Target, a ParB/Sulfiredoxin domain-containing protein from unclassified Candidatus Saccharibacteria: MKVDFSEVKKVFLTDHDINHGSNKYAMKCLIDANEQCNGRWIRRELNSIEVQRIVLPNHRSHNRKISNLPLVPETGLTVEDTLKRLNLLADYATKNPCCWNIIQRSRTSKSPVFLITQPLERNRDHSKLANFTGHRLYHLDGLHRLVAWGLNGRYVDRKYEPITAFIVGR

Starting binder, a 63-residue minibinder: MRLEDLTPEQRRVFDELKKQAEARGLGPGGSRNPFIRFTSEEFIRSLLLAVRDYLADRRARAQ

Backbone model:
Amino acid sequence: MKVDFSEVKKVFLTDHDINHGSNKYAMKCLIDANEQCNGRWIRRELNSIEVQRIVLPNHRSHNRKISNLPLVPETGLTVEDTLKRLNLLADYATKNPCCWNIIQRSRTSKSPVFLITQPLERNRDHSKLANFTGHRLYHLDGLHRLVAWGLNGRYVDRKYEPITAFIVGR
Amino acid sequence: MRLEDLTPEQRRVFDELKKQAEARGLGPGGSRNPFIRFTSEEFIRSLLLAVRDYLADRRARAQ
């Protein structure tokens, strides 16, 4: 369903306190993505395969003084790649408690995710994606929710609940 | 990175991570965790990524 950017912003602000710096950055990414894609937003539900194929940016530890064990070690890994890696890191929660706590708080969230159909230009999170030419969905906002849902088994067939996404671009 | 290209140090970390994962019921042949499914190839690739991350973390913390 086609939606105006004003609706996208309204939904984002319902669930995000813009006074937090990470949410300010996410809003700027939405604005830049809107401009890049000429306001062509849709809202739809994703299936479990689509969600697991979402391309993620690099995401370093919130407290690098304690650990260099990142949530997403390099840009270009998918949600599925990230989930599989995290399940092999038995001490992740101990080494990155800030990210882990955000993930745990996110596991029951019903908030939509925000995606773009091409890498966002002039963006530090998407800068290494410029060579990707496939028909992929790229993360703008929702990383911790995407990870939390997968760790909680939401993407397996009998527990799957559709995930709402706002998607900009072709 | 490929399994056969691991240094002895990388292989020790790989074997330890693999042992820990299998003890938790993860792996391709008999996973007891219904949320995580690995083919044999996926299991090895995911372990190799984890090895890289752990060794990078160890090096950074030693400095």

The site centers on a target helix bearing Glu80, Lys84, Arg85, Asn87 and Leu88, flanked by loop residues such as Asn68, Pro73, Glu74 and Leu89 and by the stretch around Asn152. The binder meets it mainly with its second helix and the preceding loop. All structures and binding outcomes here are computed predictions, with no affinity measurements behind them.

Is the A60S variant likely to gain or lose affinity for the target?

Prediction: Likely neither; affinity probably holds. Binder Ala60, near the end of the second helix, rests against target Asn68, whereas serine finds no lasting partner. That peripheral contact seems to matter little. The starting design remains the running best.

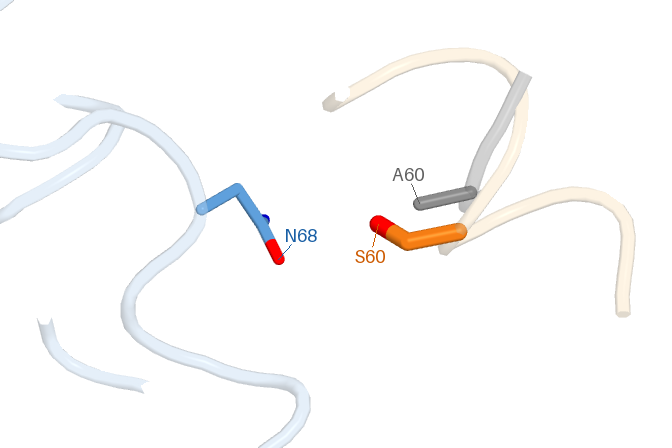
A60S beside target Asn68, with the old side chain gray, the new one orange and target residues blue. Dashes in these pictures mark polar contacts in a single prediction; the text follows the consensus of the predictions, so the two can differ.

Do F35L, I36T and Y54M together compromise predicted binding relative to the running best?

Prediction: Yes, they compromise it. In the binder's loop, Phe35 lies against target Asn152 and Gly153, and Ile36 against Asn87. On its second helix, Tyr54 touches target Leu89 and hydrogen-bonds to Asp91. The variant cannot be placed reliably. Losing aromatic surface and a hydroxyl bond may contribute, but no single substitution can be blamed. None is kept.

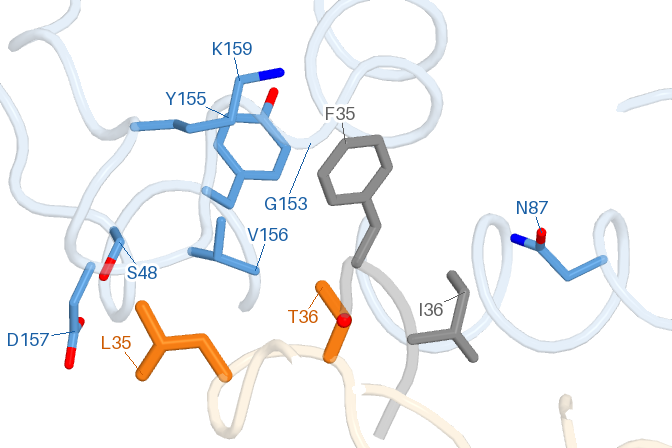
F35L and I36T overlaid on the earlier pose, near target Asn87, Gly153 and Val156.

Gain, loss or no change in predicted affinity from N33R with L47K?

Prediction: Loss. Binder loop residue Asn33 only grazes target Asn87, while Leu47, on the second helix, sits against target Leu88. The variant has no dependable docking position and is dropped. Lysine's charge probably suits a leucine neighbor poorly, although the arginine could also be responsible.

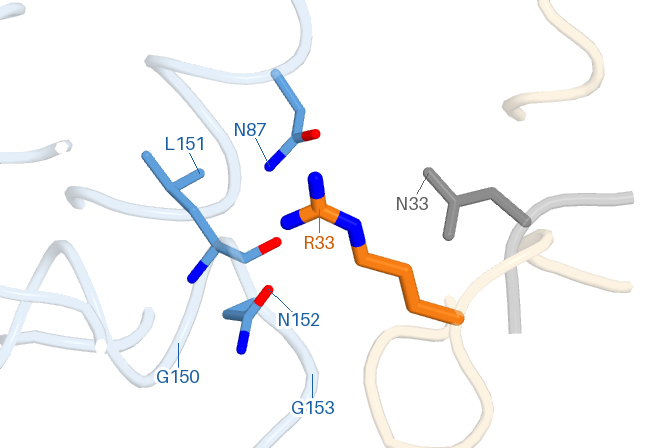
N33R overlaid on the earlier pose, near target Asn87 and Leu151.

After F38D, is the binder expected to attach to the target better than before?

Prediction: No, it attaches less well. The ring of binder loop residue Phe38 covers target Lys84 and Leu88; with aspartate, the binding geometry becomes uncertain. Although Lys84 is positive, its long hydrocarbon stem may be better served by a nonpolar neighbor than by a short acid. Phe38 stays.

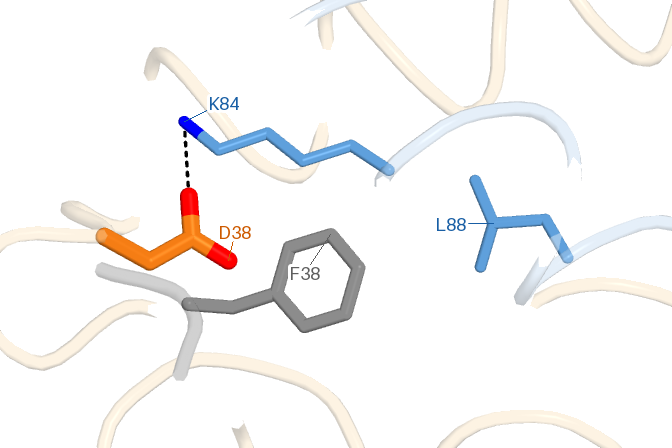
F38D with target Lys84 and Leu88.

Would swapping the running best for the D57N variant improve our predicted hit against the target?

Prediction: No, a setback. Binder Asp57, late in the second helix, forms a salt bridge with target Lys95 and a hydrogen bond to the backbone of Asn68. Asparagine is similar in shape but neutral, and yields no trustworthy complex. The charge may help hold this particular design in place, and Asp57 is retained.

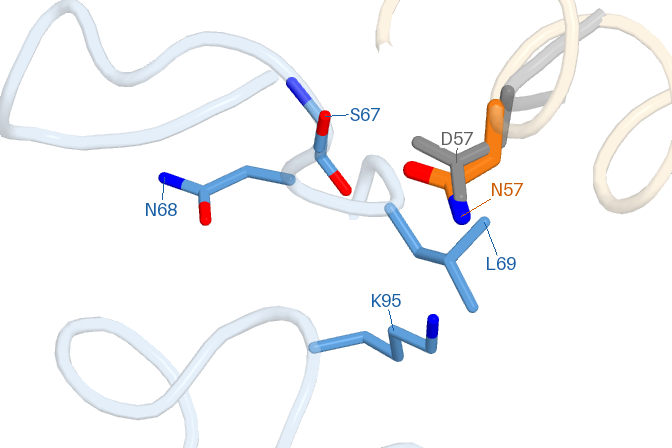
D57N with target Asn68 and Lys95.

Is predicted binding to the target diminished in the E42Q variant?

Prediction: No; it is enhanced. Binder Glu42, on the second helix, pairs with target Lys84 but lies close to the like charge of Glu80. Neutral glutamine hydrogen-bonds to both and leans on Lys84, plausibly relieving the repulsion. Binder Arg45 also gains a salt bridge with target Asp81, and binder Leu49 reaches target Leu77. This variant becomes the running best.

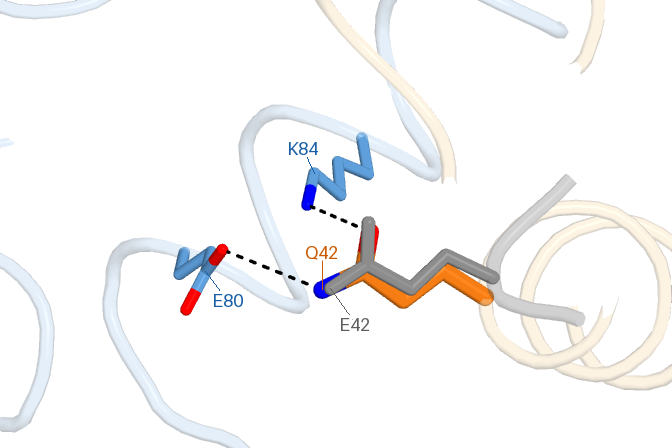
E42Q with target Glu80 and Lys84.

Is the A50Q variant likely to gain or lose affinity?

Prediction: Likely to lose affinity, and by a wide margin. Binder Ala50, midway along the second helix, just brushes target Leu89. With glutamine, no convincing arrangement emerges to show why, though the longer side chain may be hard to accommodate among its present neighbors. The running best is unchanged.

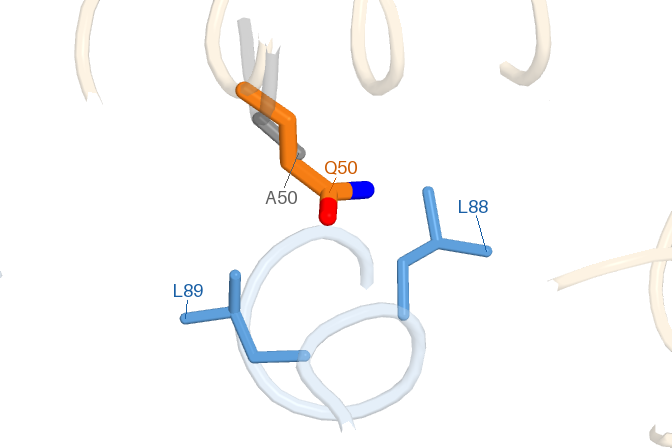
A50Q with target Leu88 and Leu89.

Does combining G30S, A50Q and D53A compromise predicted binding?

Prediction: No, it's an improvement. Binder Gln50 now hydrogen-bonds to target Arg85 and rests on Leu89. A helical turn away, binder Ala53 keeps the contact with target Pro73 but gives up aspartate's salt bridge to Arg85. Binder Ser30, like the glycine before it, has no stable target partner, while its loop neighbors Ser31 and Asn33 gain hydrogen bonds to target Asn87.

Since A50Q alone fares badly, its surroundings evidently matter. Removing Asp53 may free Arg85 for glutamine, but this step cannot separate that from an effect of Ser30. All three substitutions enter the running best.

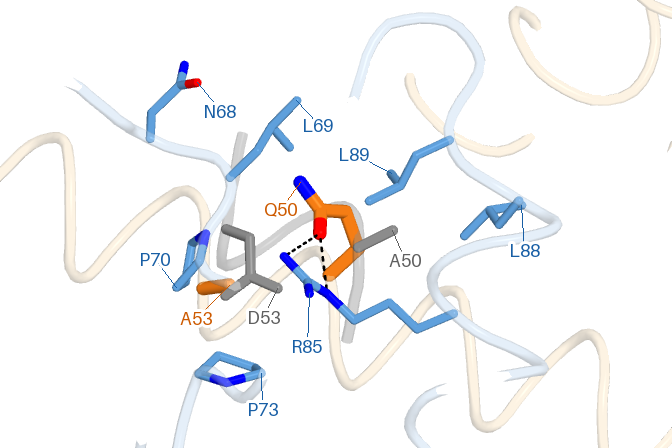
D53A and A50Q with target Pro73, Arg85 and Leu89.

Gain, loss or no change in computed affinity from N33S?

Prediction: Loss, and a large one. Binder Asn33 now links two parts of the target, its backbone hydrogen-bonding to Asn87 and its side chain to the backbone of Leu151. The serine variant cannot be positioned with confidence, perhaps because serine is too short to span that gap. Asn33 stays.

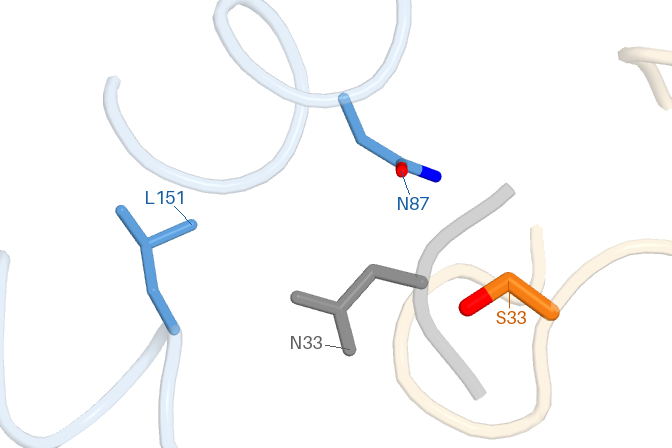
N33S overlaid on the earlier pose, near target Asn87 and Leu151.

With S46I, should we expect the binder to attach better?

Prediction: No, it attaches less well. Binder Ser46, on the second helix, only skims target Lys84, Arg85 and Leu88. Isoleucine presses against them, but the binder's loop loses its hydrogen bonds from Ser31 and Asn33 to target Asn87 and Leu151. A side chain this large may displace the loop, costing more than the packing earns. It is not adopted.

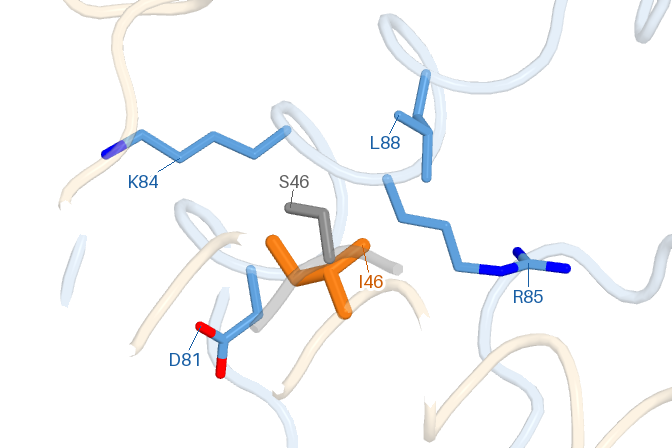
S46I with target Lys84, Arg85 and Leu88.

Would exchanging the running best for a variant with F35Y and S46T improve our modelled hit?

Prediction: Yes, an improvement. Binder Tyr35 preserves phenylalanine's packing against target Asn152, Gly153, Val156 and Lys159, and adds a hydrogen bond to Lys159. Binder Thr46 settles against target Lys84, Arg85 and Leu88 as isoleucine does, but is smaller and polar, and the loop's hydrogen bonds survive. Either substitution could account for the gain, and both are carried forward.

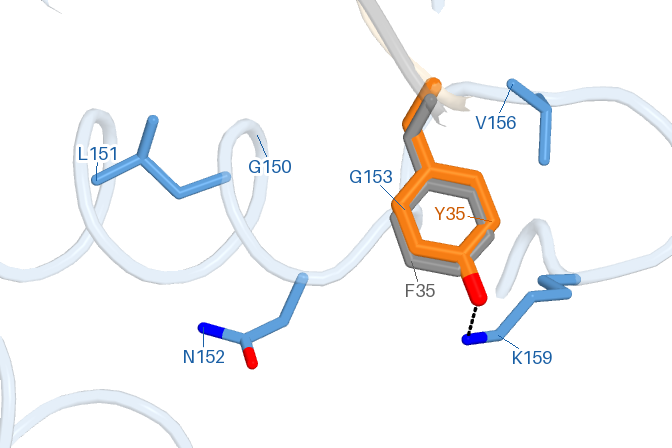
F35Y with target Asn152, Gly153, Val156 and Lys159.

Is modelled binding diminished in the L26V variant?

Prediction: No; it is enhanced. Binder loop residue Leu26 lies on target Leu88, whereas the shorter valine hardly reaches Asn87 or Leu88. Binder Phe43 gains contact with that leucine, while binder Gln42 loses its hydrogen bond to target Glu80. Valine may leave room for Phe43, but the contacts do not clearly explain the gain. Val26 joins the running best.

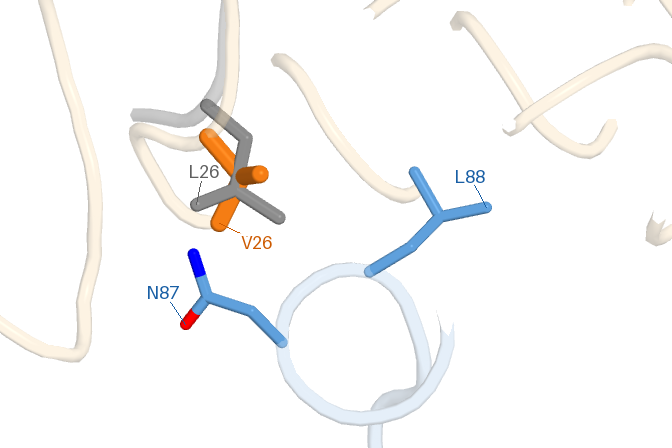
L26V with target Asn87 and Leu88.

Is the D57E variant likely to gain or lose affinity?

Prediction: Likely neither; affinity probably holds. In the current design, binder Asp57 simply rests against target Asn68, without its earlier bridge to Lys95. The longer glutamate keeps that contact and adds a salt bridge to target Arg60. Such a pairing at the interface's edge may be worth little in water. The running best keeps Asp57.

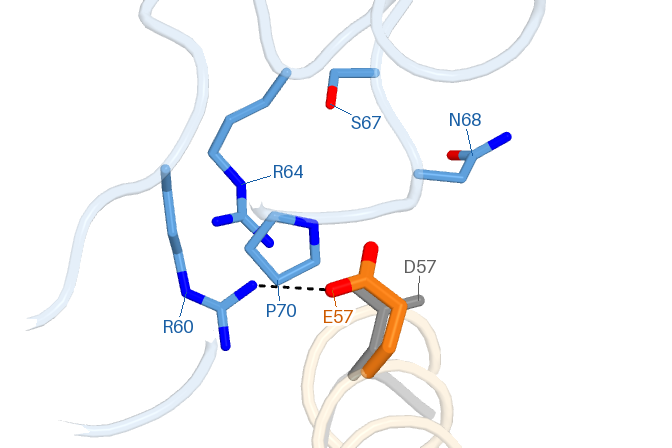
D57E with target Arg60 and Asn68.

Does Q50Y compromise predicted binding relative to the running best?

Prediction: Yes, severely. Binder Gln50 hydrogen-bonds to target Arg85 while touching Leu89. Tyrosine lies against Leu88 and Leu89 but forfeits that bond, and binder Leu49 loses its contact with Arg85 too. A rigid ring seems a poor replacement for a flexible amide in this setting, so Gln50 remains.

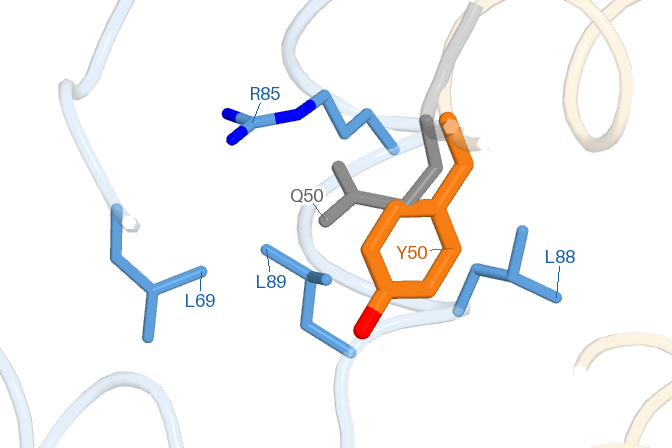
Q50Y with target Arg85, Leu88 and Leu89.

Gain, loss or no change in predicted affinity from V26Y, R52K and D57N together?

Prediction: A large loss. Binder Tyr26 extends onto target Leu88 and Ala90, while binder Arg24 loses its hydrogen bond to the Leu88 backbone. On the binder's second helix, Lys52 preserves arginine's salt bridge with target Glu74, and Asn57 still touches Asn68. Crowding by tyrosine is plausible, but D57N also hurts an earlier design, so the cause is unresolved. All three are discarded.

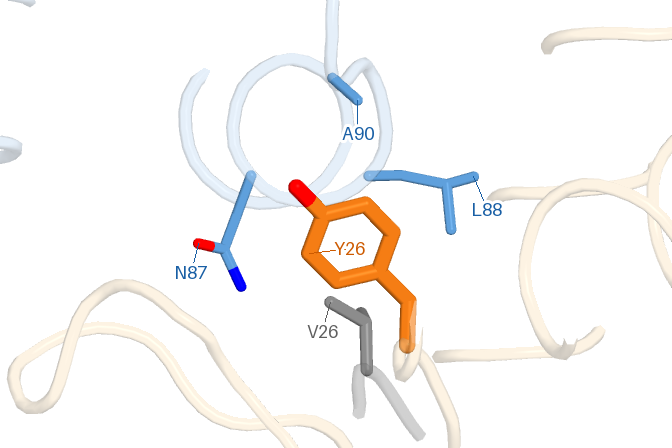
V26Y with target Asn87, Leu88 and Ala90.

Is the binder predicted to attach better after R37Q?

Prediction: No, about as before. Binder loop residue Arg37 hydrogen-bonds to target Lys84 through its backbone, which glutamine does equally well. The side chain's charge appears unimportant, and the running best stands.

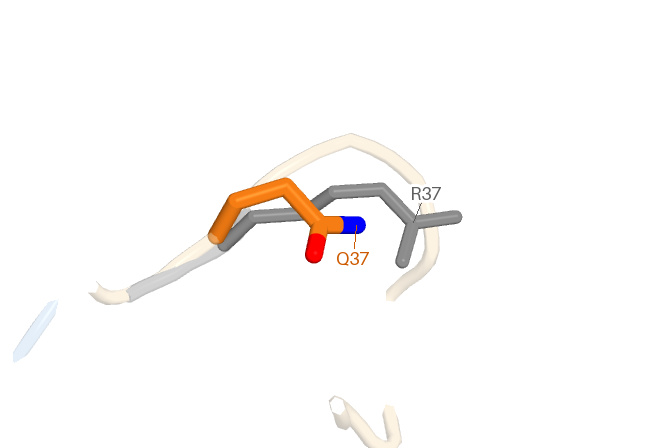
R37Q, with no target residue near enough to be drawn.

Would replacing the running best with a variant carrying R37Y, F38A and R61E improve our predicted hit?

Prediction: No, a major setback. Binder Tyr37 packs against target Lys84 and bonds to its backbone, but Ala38 loses phenylalanine's contact with that lysine. At the helix end, binder Glu61 only grazes target Asn68, where arginine bonds to the Ser67 backbone. The hydrogen bonds from binder Ser31 and Asn33 also vanish. Losing the Phe38 ring is a suspect, given F38D, but is not isolated here. None is kept.

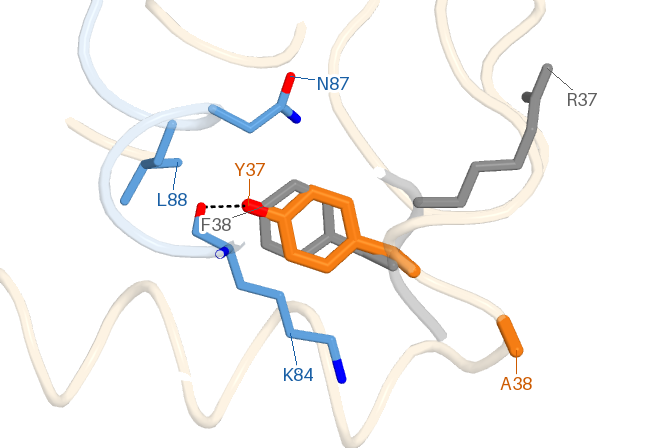
R37Y and F38A with target Lys84, Asn87 and Leu88.

The best design overall carries L26V, G30S, F35Y, E42Q, S46T, A50Q and D53A. It is predicted to bind far better than the starting design, with a confidently modelled interface.

Final binder: MRLEDLTPEQRRVFDELKKQAEARGVGPGSSRNPYIRFTSEQFIRTLLLQVRAYLADRRARAQ

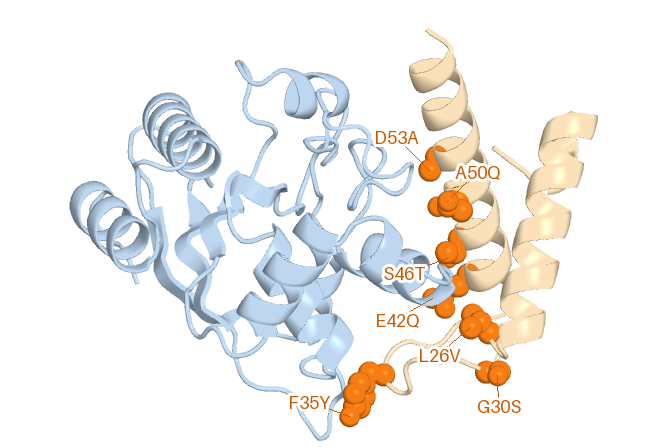
The whole final complex, with the target pale blue, the binder pale orange and side chains that differ from the start as orange spheres.

For this target, the predictions favor nonpolar packing around its Lys84 and Leu88, surrounded by neutral hydrogen-bonding groups. Binder Phe38, Phe43 and Leu47 supply that packing, with a modest threonine at 46 and a compact valine at 26. Glutamine suits binder position 42, beside the opposite charges of target Glu80 and Lys84. It also suits position 50, facing target Arg85, but only in designs that also carry Ser30 and Ala53. In the binder's loop, the predictions favor Asn33 linking target Asn87 and Leu151, with an aromatic Tyr35 reaching Lys159.

They argue against an acid at binder position 38 or 42, serine at 33, isoleucine at 46 and tyrosine at 50, and suggest caution over asparagine at 57. Conservative changes at 37 and 60, or another acid at 57, make little predicted difference. Extra packing appears unhelpful when it costs the hydrogen bonds to target Arg85 or Asn87.